Engineer: The target is a Rubellimicrobium thermophilum protein annotated as a sensor of blue light using FAD.

Target sequence: MMRLMRLIYSSWRLDDGEGGIEAILHASRRNNERDGLTGALLVGERHFLQVLEGSRTALGACMTRIMRDPRHEAIELISAGEVPARLFADWSMLRIDGEAIGRCMPEPCLLSGGFRPPEMPQAAIEELCRRIAAWGGGDSSI

Starting minibinder: MTPKEAARRFVEFLREEGVTDEEIRRLLEKAYKTLFRVFFYLFIDEDDDVTLEEFEEEARRFFEELIEAD

Predicted structure:
Amino acid sequence: MMRLMRLIYSSWRLDDGEGGIEAILHASRRNNERDGLTGALLVGERHFLQVLEGSRTALGACMTRIMRDPRHEAIELISAGEVPARLFADWSMLRIDGEAIGRCMPEPCLLSGGFRPPEMPQAAIEELCRRIAAWGGGDSSI
Amino acid sequence: MTPKEAARRFVEFLREEGVTDEEIRRLLEKAYKTLFRVFFYLFIDEDDDVTLEEFEEEARRFFEELIEAD
Repeated sequence: MMRLMRLIYSSWRLDDGEGGIEAILHASRRNNERDGLTGALLVGERHFLQVLEGSRTALGACMTRIMRDPRHEAIELISAGEVPARLFADWSMLRIDGEAIGRCMPEPCLLSGGFRPPEMPQAAIEELCRRIAAWGGGDSSI
Repeated sequence: MTPKEAARRFVEFLREEGVTDEEIRRLLEKAYKTLFRVFFYLFIDEDDDVTLEEFEEEARRFFEELIEAD
């Protein structure tokens, strides 16, 4: 039986500027469209947080490619599990930048250091993702 | 499924994805905990009689034997 999964991981942002971010987005969008994945890339000052949704097999293959890629550093799995619905169904990869991240951050995390995924509780990261989906990319009605 | 069976399926998955034994060695050095956790949480169901700790132990042992054999 096919199950819908959501996987969230963080990585260190390498100093590649906008060119590096665009390369990540381009590859992610191409691969995700091919494999039926959806998701979002949260672009912080020093970290990326990536959300991916899709089948077990597609996510496993995707993560294997990501872990083999030398451009991704310090990859840390935040969560992975079955979910009833996609948060980012309309996007192969939605880009979210720091201003939107700040607007959607749970208040305790803002007060204690801001967007630092390795130091944030998993529940806070999951809430951040839900808020982002509802706010900037969550215009699911037309 | 047993922890040993889970470890075997994990290796088979990696090989089906085109990961060579040499690349597996590099991944073990670079990011082995992430590698094991991703597979465990994506593919091993709560109905399986396998814990994360059991899976990690068997998978690590399997890979150590693989590294030694070459």

All structures and binding outcomes here are computed, not measured.

Does F10->Y + F13->M + V19->A + A31->Y weaken predicted binding? Binder F13 touches target G60 and V19 touches target R68, while F10 and A31 have no steady contact.

Analyst: No, it strengthens it, and this becomes the working design. Y10 reaches target T64, M13 adds target T57, and A19 keeps target R68. Y31 lies against target A74 and I75, hydrogen-bonding to the A74 backbone. The wider coverage probably helps, though no single substitution can be credited.

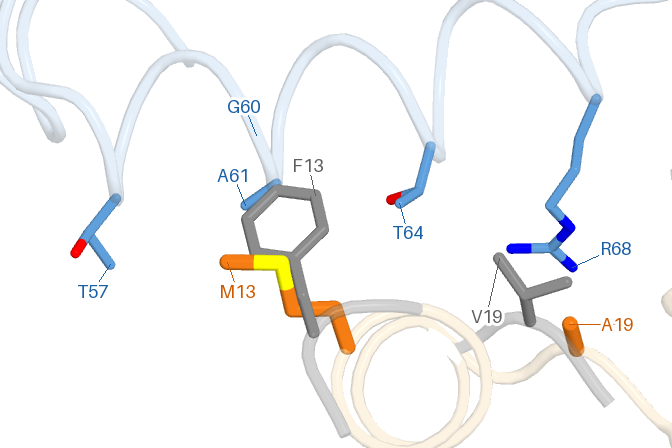
F13->M and V19->A near target T57, G60, T64 and R68, with old side chains gray, new ones orange and target residues blue. Here and below, any dashes link polar atoms that lie close in one sampled model; the text follows the consensus of the predictions, so the two can differ.

Engineer: Is L27->T + F43->L expected to keep, gain or lose binding? L27 rests on target M67 and R68, and F43 on target R56, T57 and G60.

Analyst: It is likely to lose a great deal. T27 only grazes its partners, and L43 has just a backbone hydrogen bond to target R56. Both smaller side chains presumably leave surface uncovered.

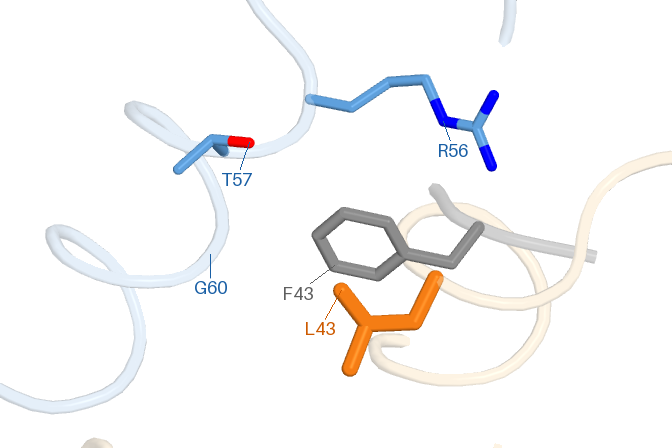
F43->L beside target R56, T57 and G60.

Engineer: Indicate whether L35->F + Y41->V raises, lowers or preserves predicted binding. L35 contacts target M67, and Y41 contacts target L77 and A80.

Analyst: It lowers it. F35 still meets target M67, while V41 retains only target A80. A rigid ring may fit poorly at 35, but the contacts don't settle the cause.

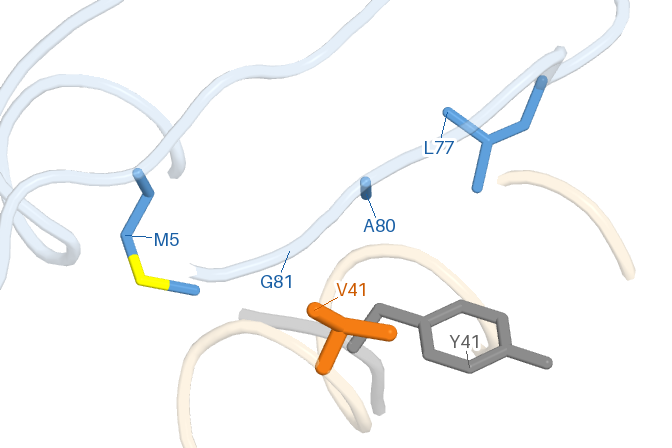
Y41->V near target L77 and A80.

Engineer: Imagine the working design with only L27->D + L35->I, changing two leucines that touch target M67. How would its modelled affinity compare?

Analyst: It would be lower. I35 keeps that contact, but D27 loses it and hardly reaches target R68. Opposite charge seems a poor replacement for nonpolar packing here.

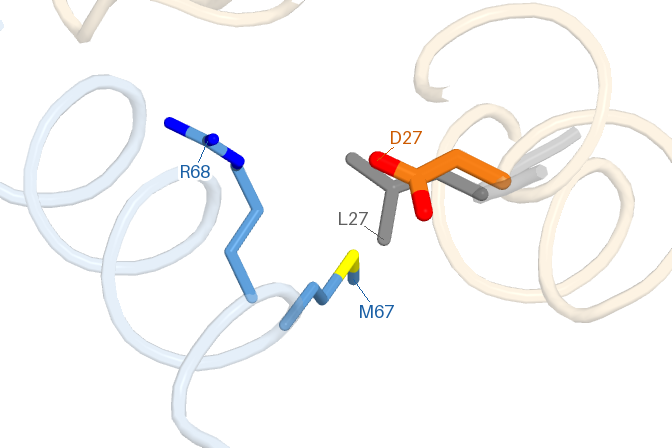
L27->D beside target M67 and R68.

Engineer: Is L14->M + A19->Y + Y31->E + R37->M a poorer predicted binder? In order, the old residues touch target T64, R68, A74 with I75, and, faintly, L77.

Analyst: Yes, poorer. Y19 adds a hydrogen bond to the target T64 backbone and M37 settles against target L77. However, M14 scarcely touches target T64 and E31 has no steady partner, losses that may outweigh the gains.

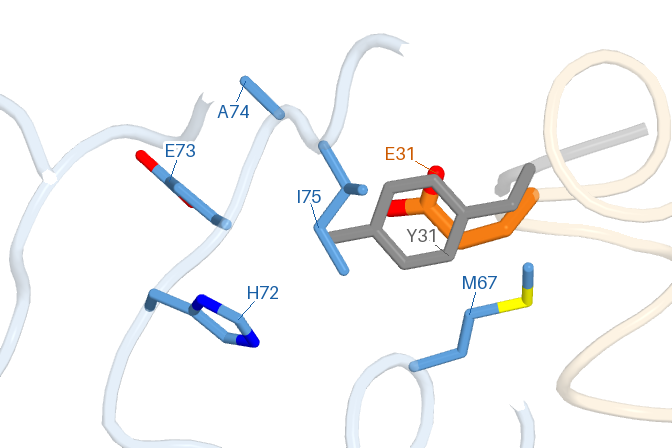
Y31->E by the target loop containing A74 and I75.

Engineer: Is L14->F + R60->H bad news for predicted binding? L14 sits on target T64, and binder R60 has no steady contact.

Analyst: No, good news: it rises, and both substitutions enter the working design. F14 stays on target T64 and H60 remains out of contact. The ring may fill the space better, though the contact partners are unchanged.

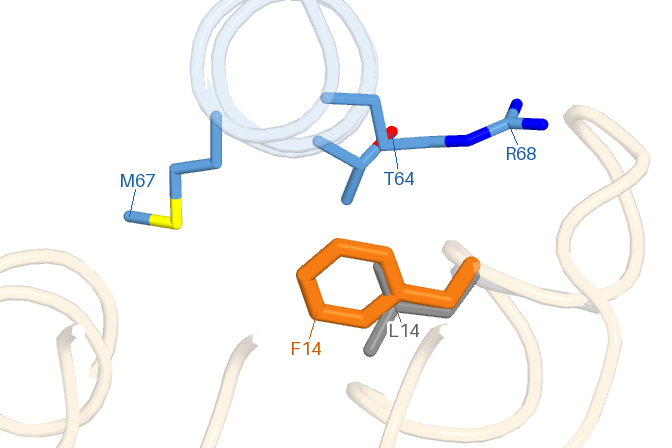
L14->F near target T64, M67 and R68.

Engineer: Does K30->D + F43->L weaken predicted binding? K30 brushes target E73, and F43 now covers target R56 and T57.

Analyst: Yes, greatly. D30 has no steady contact, L43 barely reaches target R56, and binder L42 slips off target M5. Losing the ring may loosen this end, while binder E46 nearing target E82 could add repulsion.

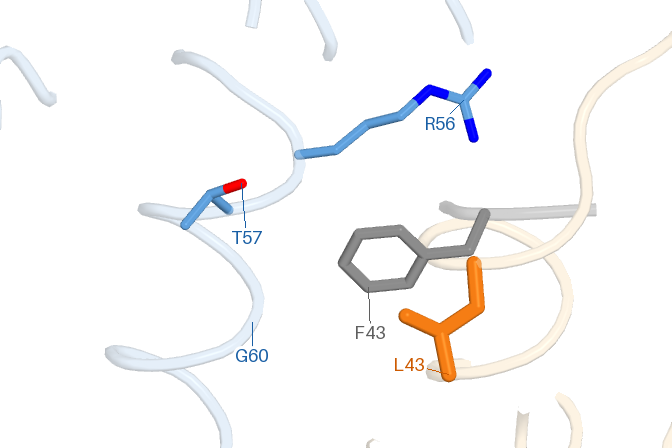
F43->L next to target R56, T57 and G60.

Engineer: Should L27->I + Y41->N keep, gain or lose predicted binding? L27 lies against target M67 and R68, and Y41 against target L77 and A80.

Analyst: It is likely to gain, and it becomes the working design. I27 holds both partners, which threonine and aspartate do not, suggesting a need for nonpolar bulk. N41 touches only target A80, so a ring there appears dispensable. The contacts don't explain the gain itself.

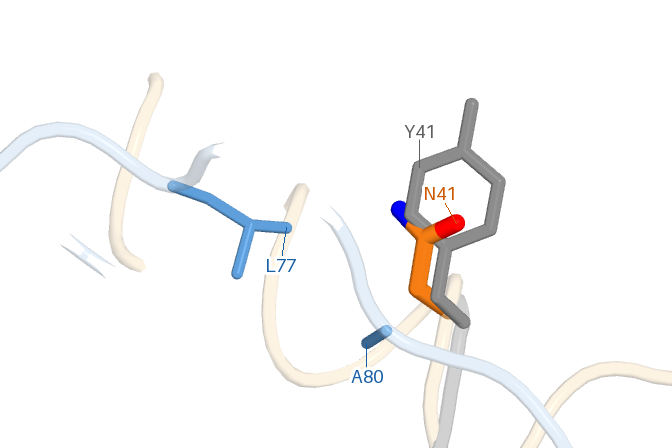
Y41->N beside target L77 and A80.

Engineer: Indicate how F14->Y + V38->W shifts predicted binding. F14 contacts target T64, and V38 contacts target M63, M67 and L77.

Analyst: It lowers it sharply. Y14 adds target M67 and R68, and W38 keeps the valine's partners, but binder F43 loses target T57. Tryptophan may be too bulky for this hydrophobic patch.

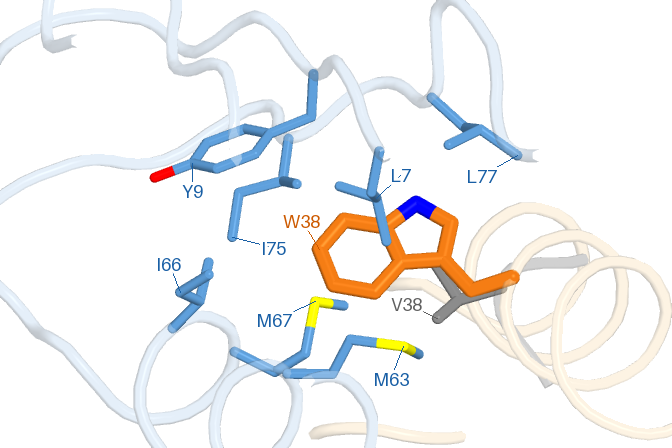
V38->W among target M63, M67, I75 and L77.

Engineer: Suppose the only differences are Y10->K + R37->F, where Y10 rests on target T64 and R37 on target L77. How would modelled affinity compare?

Analyst: It would be much lower. K10 hydrogen-bonds to target T64 and the G60 backbone, while F37 stays on target L77. Those bonds may not repay losing a ring and partly burying a charge.

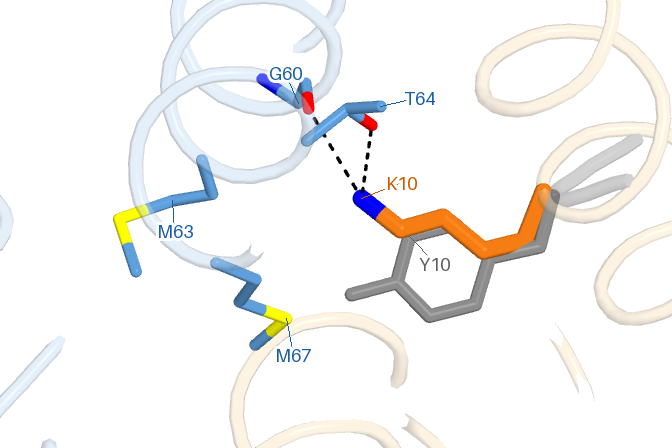
Y10->K near target G60 and T64.

Engineer: Is E17->D + L35->Y a poorer predicted binder? L35 touches target M67. E17 touches target A61, forms a salt bridge with target R65 and makes a backbone hydrogen bond to target R68.

Analyst: Yes, far poorer. The shorter D17 keeps the hydrogen bond but moves its salt bridge to target R68, leaving A61 and R65. Y35 meets target M67 while binder Y31 loses it, perhaps through crowding.

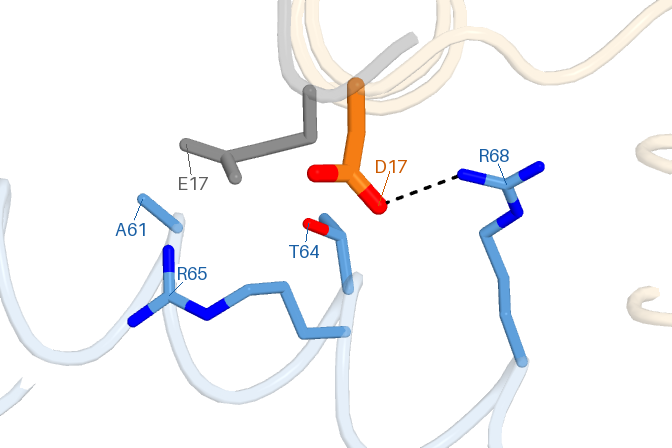
E17->D among target A61, R65 and R68.

Engineer: Is N41->Q + F43->L bad news for predicted binding? N41 contacts target A80, and F43 contacts target R56 and T57.

Analyst: Yes, it suffers badly. Q41 keeps target A80, but L43 only skims target R56. All three variants containing F43->L fall steeply, which implicates the missing ring, although it is never changed alone.

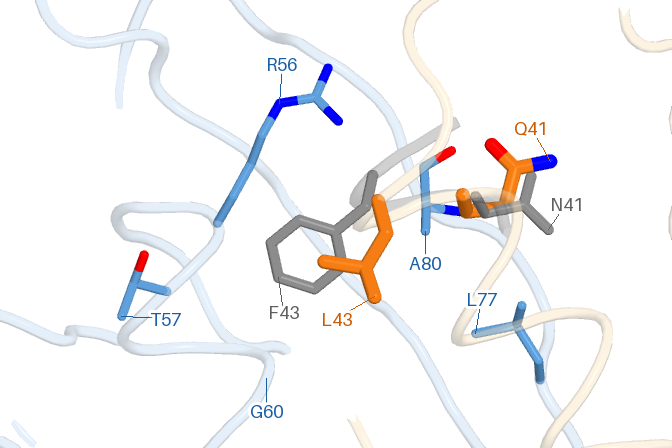
N41->Q and F43->L with target R56, T57, L77 and A80.

Engineer: Does F14->H + L35->I + N41->R + R61->E weaken predicted binding? The first three touch target T64, M67 and A80 respectively, and binder R61 has no steady partner.

Analyst: Yes, by a lot. Those contacts persist and H14 adds target R68, so they offer no explanation. Like tyrosine, histidine brings polarity to position 14, which may be unwelcome.

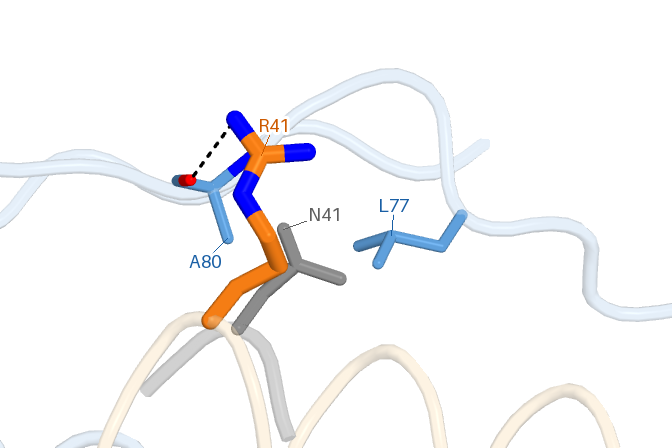
N41->R near target L77 and A80.

Engineer: Is L35->M + D70->N expected to keep, gain or lose binding? L35 lies on target M67, and D70 has no steady contact.

Analyst: It is likely to gain, and both substitutions join the working design. M35 stays on target M67, N70 remains uninvolved, and binder G18 gains a backbone hydrogen bond to target R68. Flexible methionine may fit better than branched or aromatic side chains.

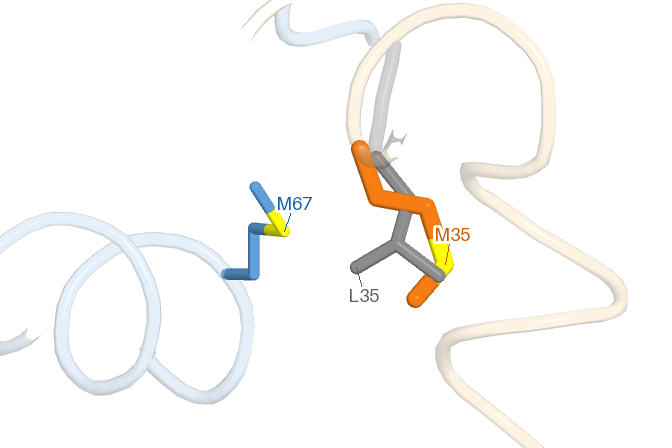
L35->M beside target M67.

Engineer: Indicate whether V38->A + L42->I raises, lowers or preserves predicted binding. V38 touches target M63 and L77, and L42 touches target M5, L7 and L59.

Analyst: It lowers it steeply. A38 hardly reaches its partners, and I42 trades target M5 for R56. Alanine probably underfills the site that tryptophan may overfill.

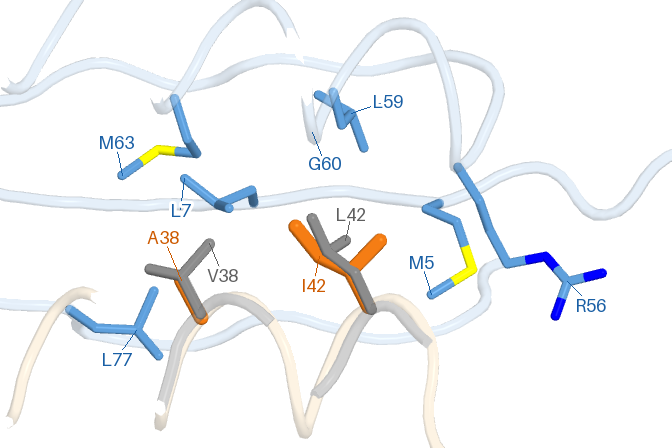
V38->A and L42->I near target M5, L7, L59, M63 and L77.

Engineer: Imagine only I24->F + R26->E, where neither old residue steadily touches the target. How would modelled affinity compare?

Analyst: It would be lower. Neither new residue makes steady contact, yet binder M13 shifts from target A61 and T64 to T57, and E17 loses target A61. An indirect change in helix packing is plausible.

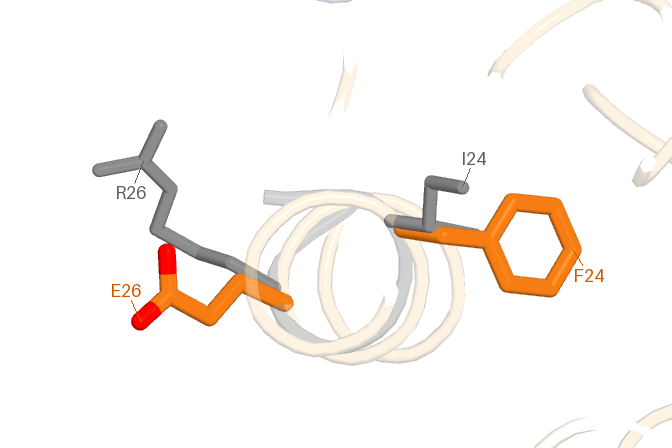
I24->F and R26->E, with no target residue close enough to show.

Engineer: Which design is best overall, and what does this target want?

Analyst: The variant that adds L35->M + D70->N is best, with a confidently modelled interface and far stronger predicted binding than the start.

Final sequence: MTPKEAARRYVEMFREEGATDEEIRRILEKYYKTMFRVFFNLFIDEDDDVTLEEFEEEAHRFFEELIEAN

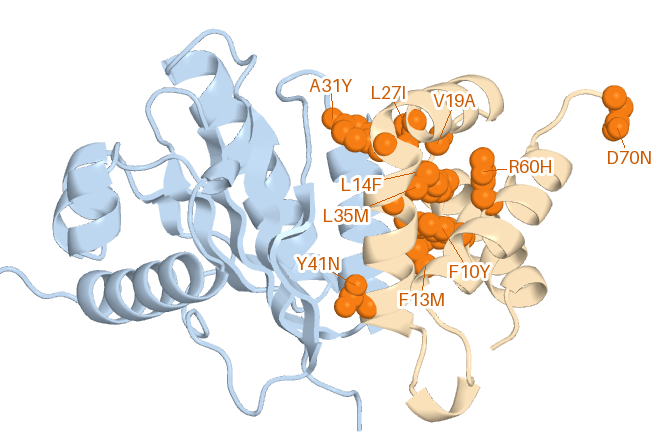
The final complex, with the target pale blue, the binder pale orange and side chains differing from the start as orange spheres.

Analyst: Since substitutions come in groups, each preference is an inference. The predictions favor a nonpolar core, with binder I27 and M35 on target M67, medium-sized V38 on target M63 and L77, and L42 on target M5, L7 and L59.

They favor rings around it: Y10, F14 on target T64, Y31 on target A74 and I75, and F43 on target R56 and T57. Binder acids pair with target arginines: E17 with R65, E23 with R68, and D45 with R3 and R56.

They disfavor shrinking 17 or 43, polar residues at 14 or 27, rings at 35, and very large or small side chains at 38.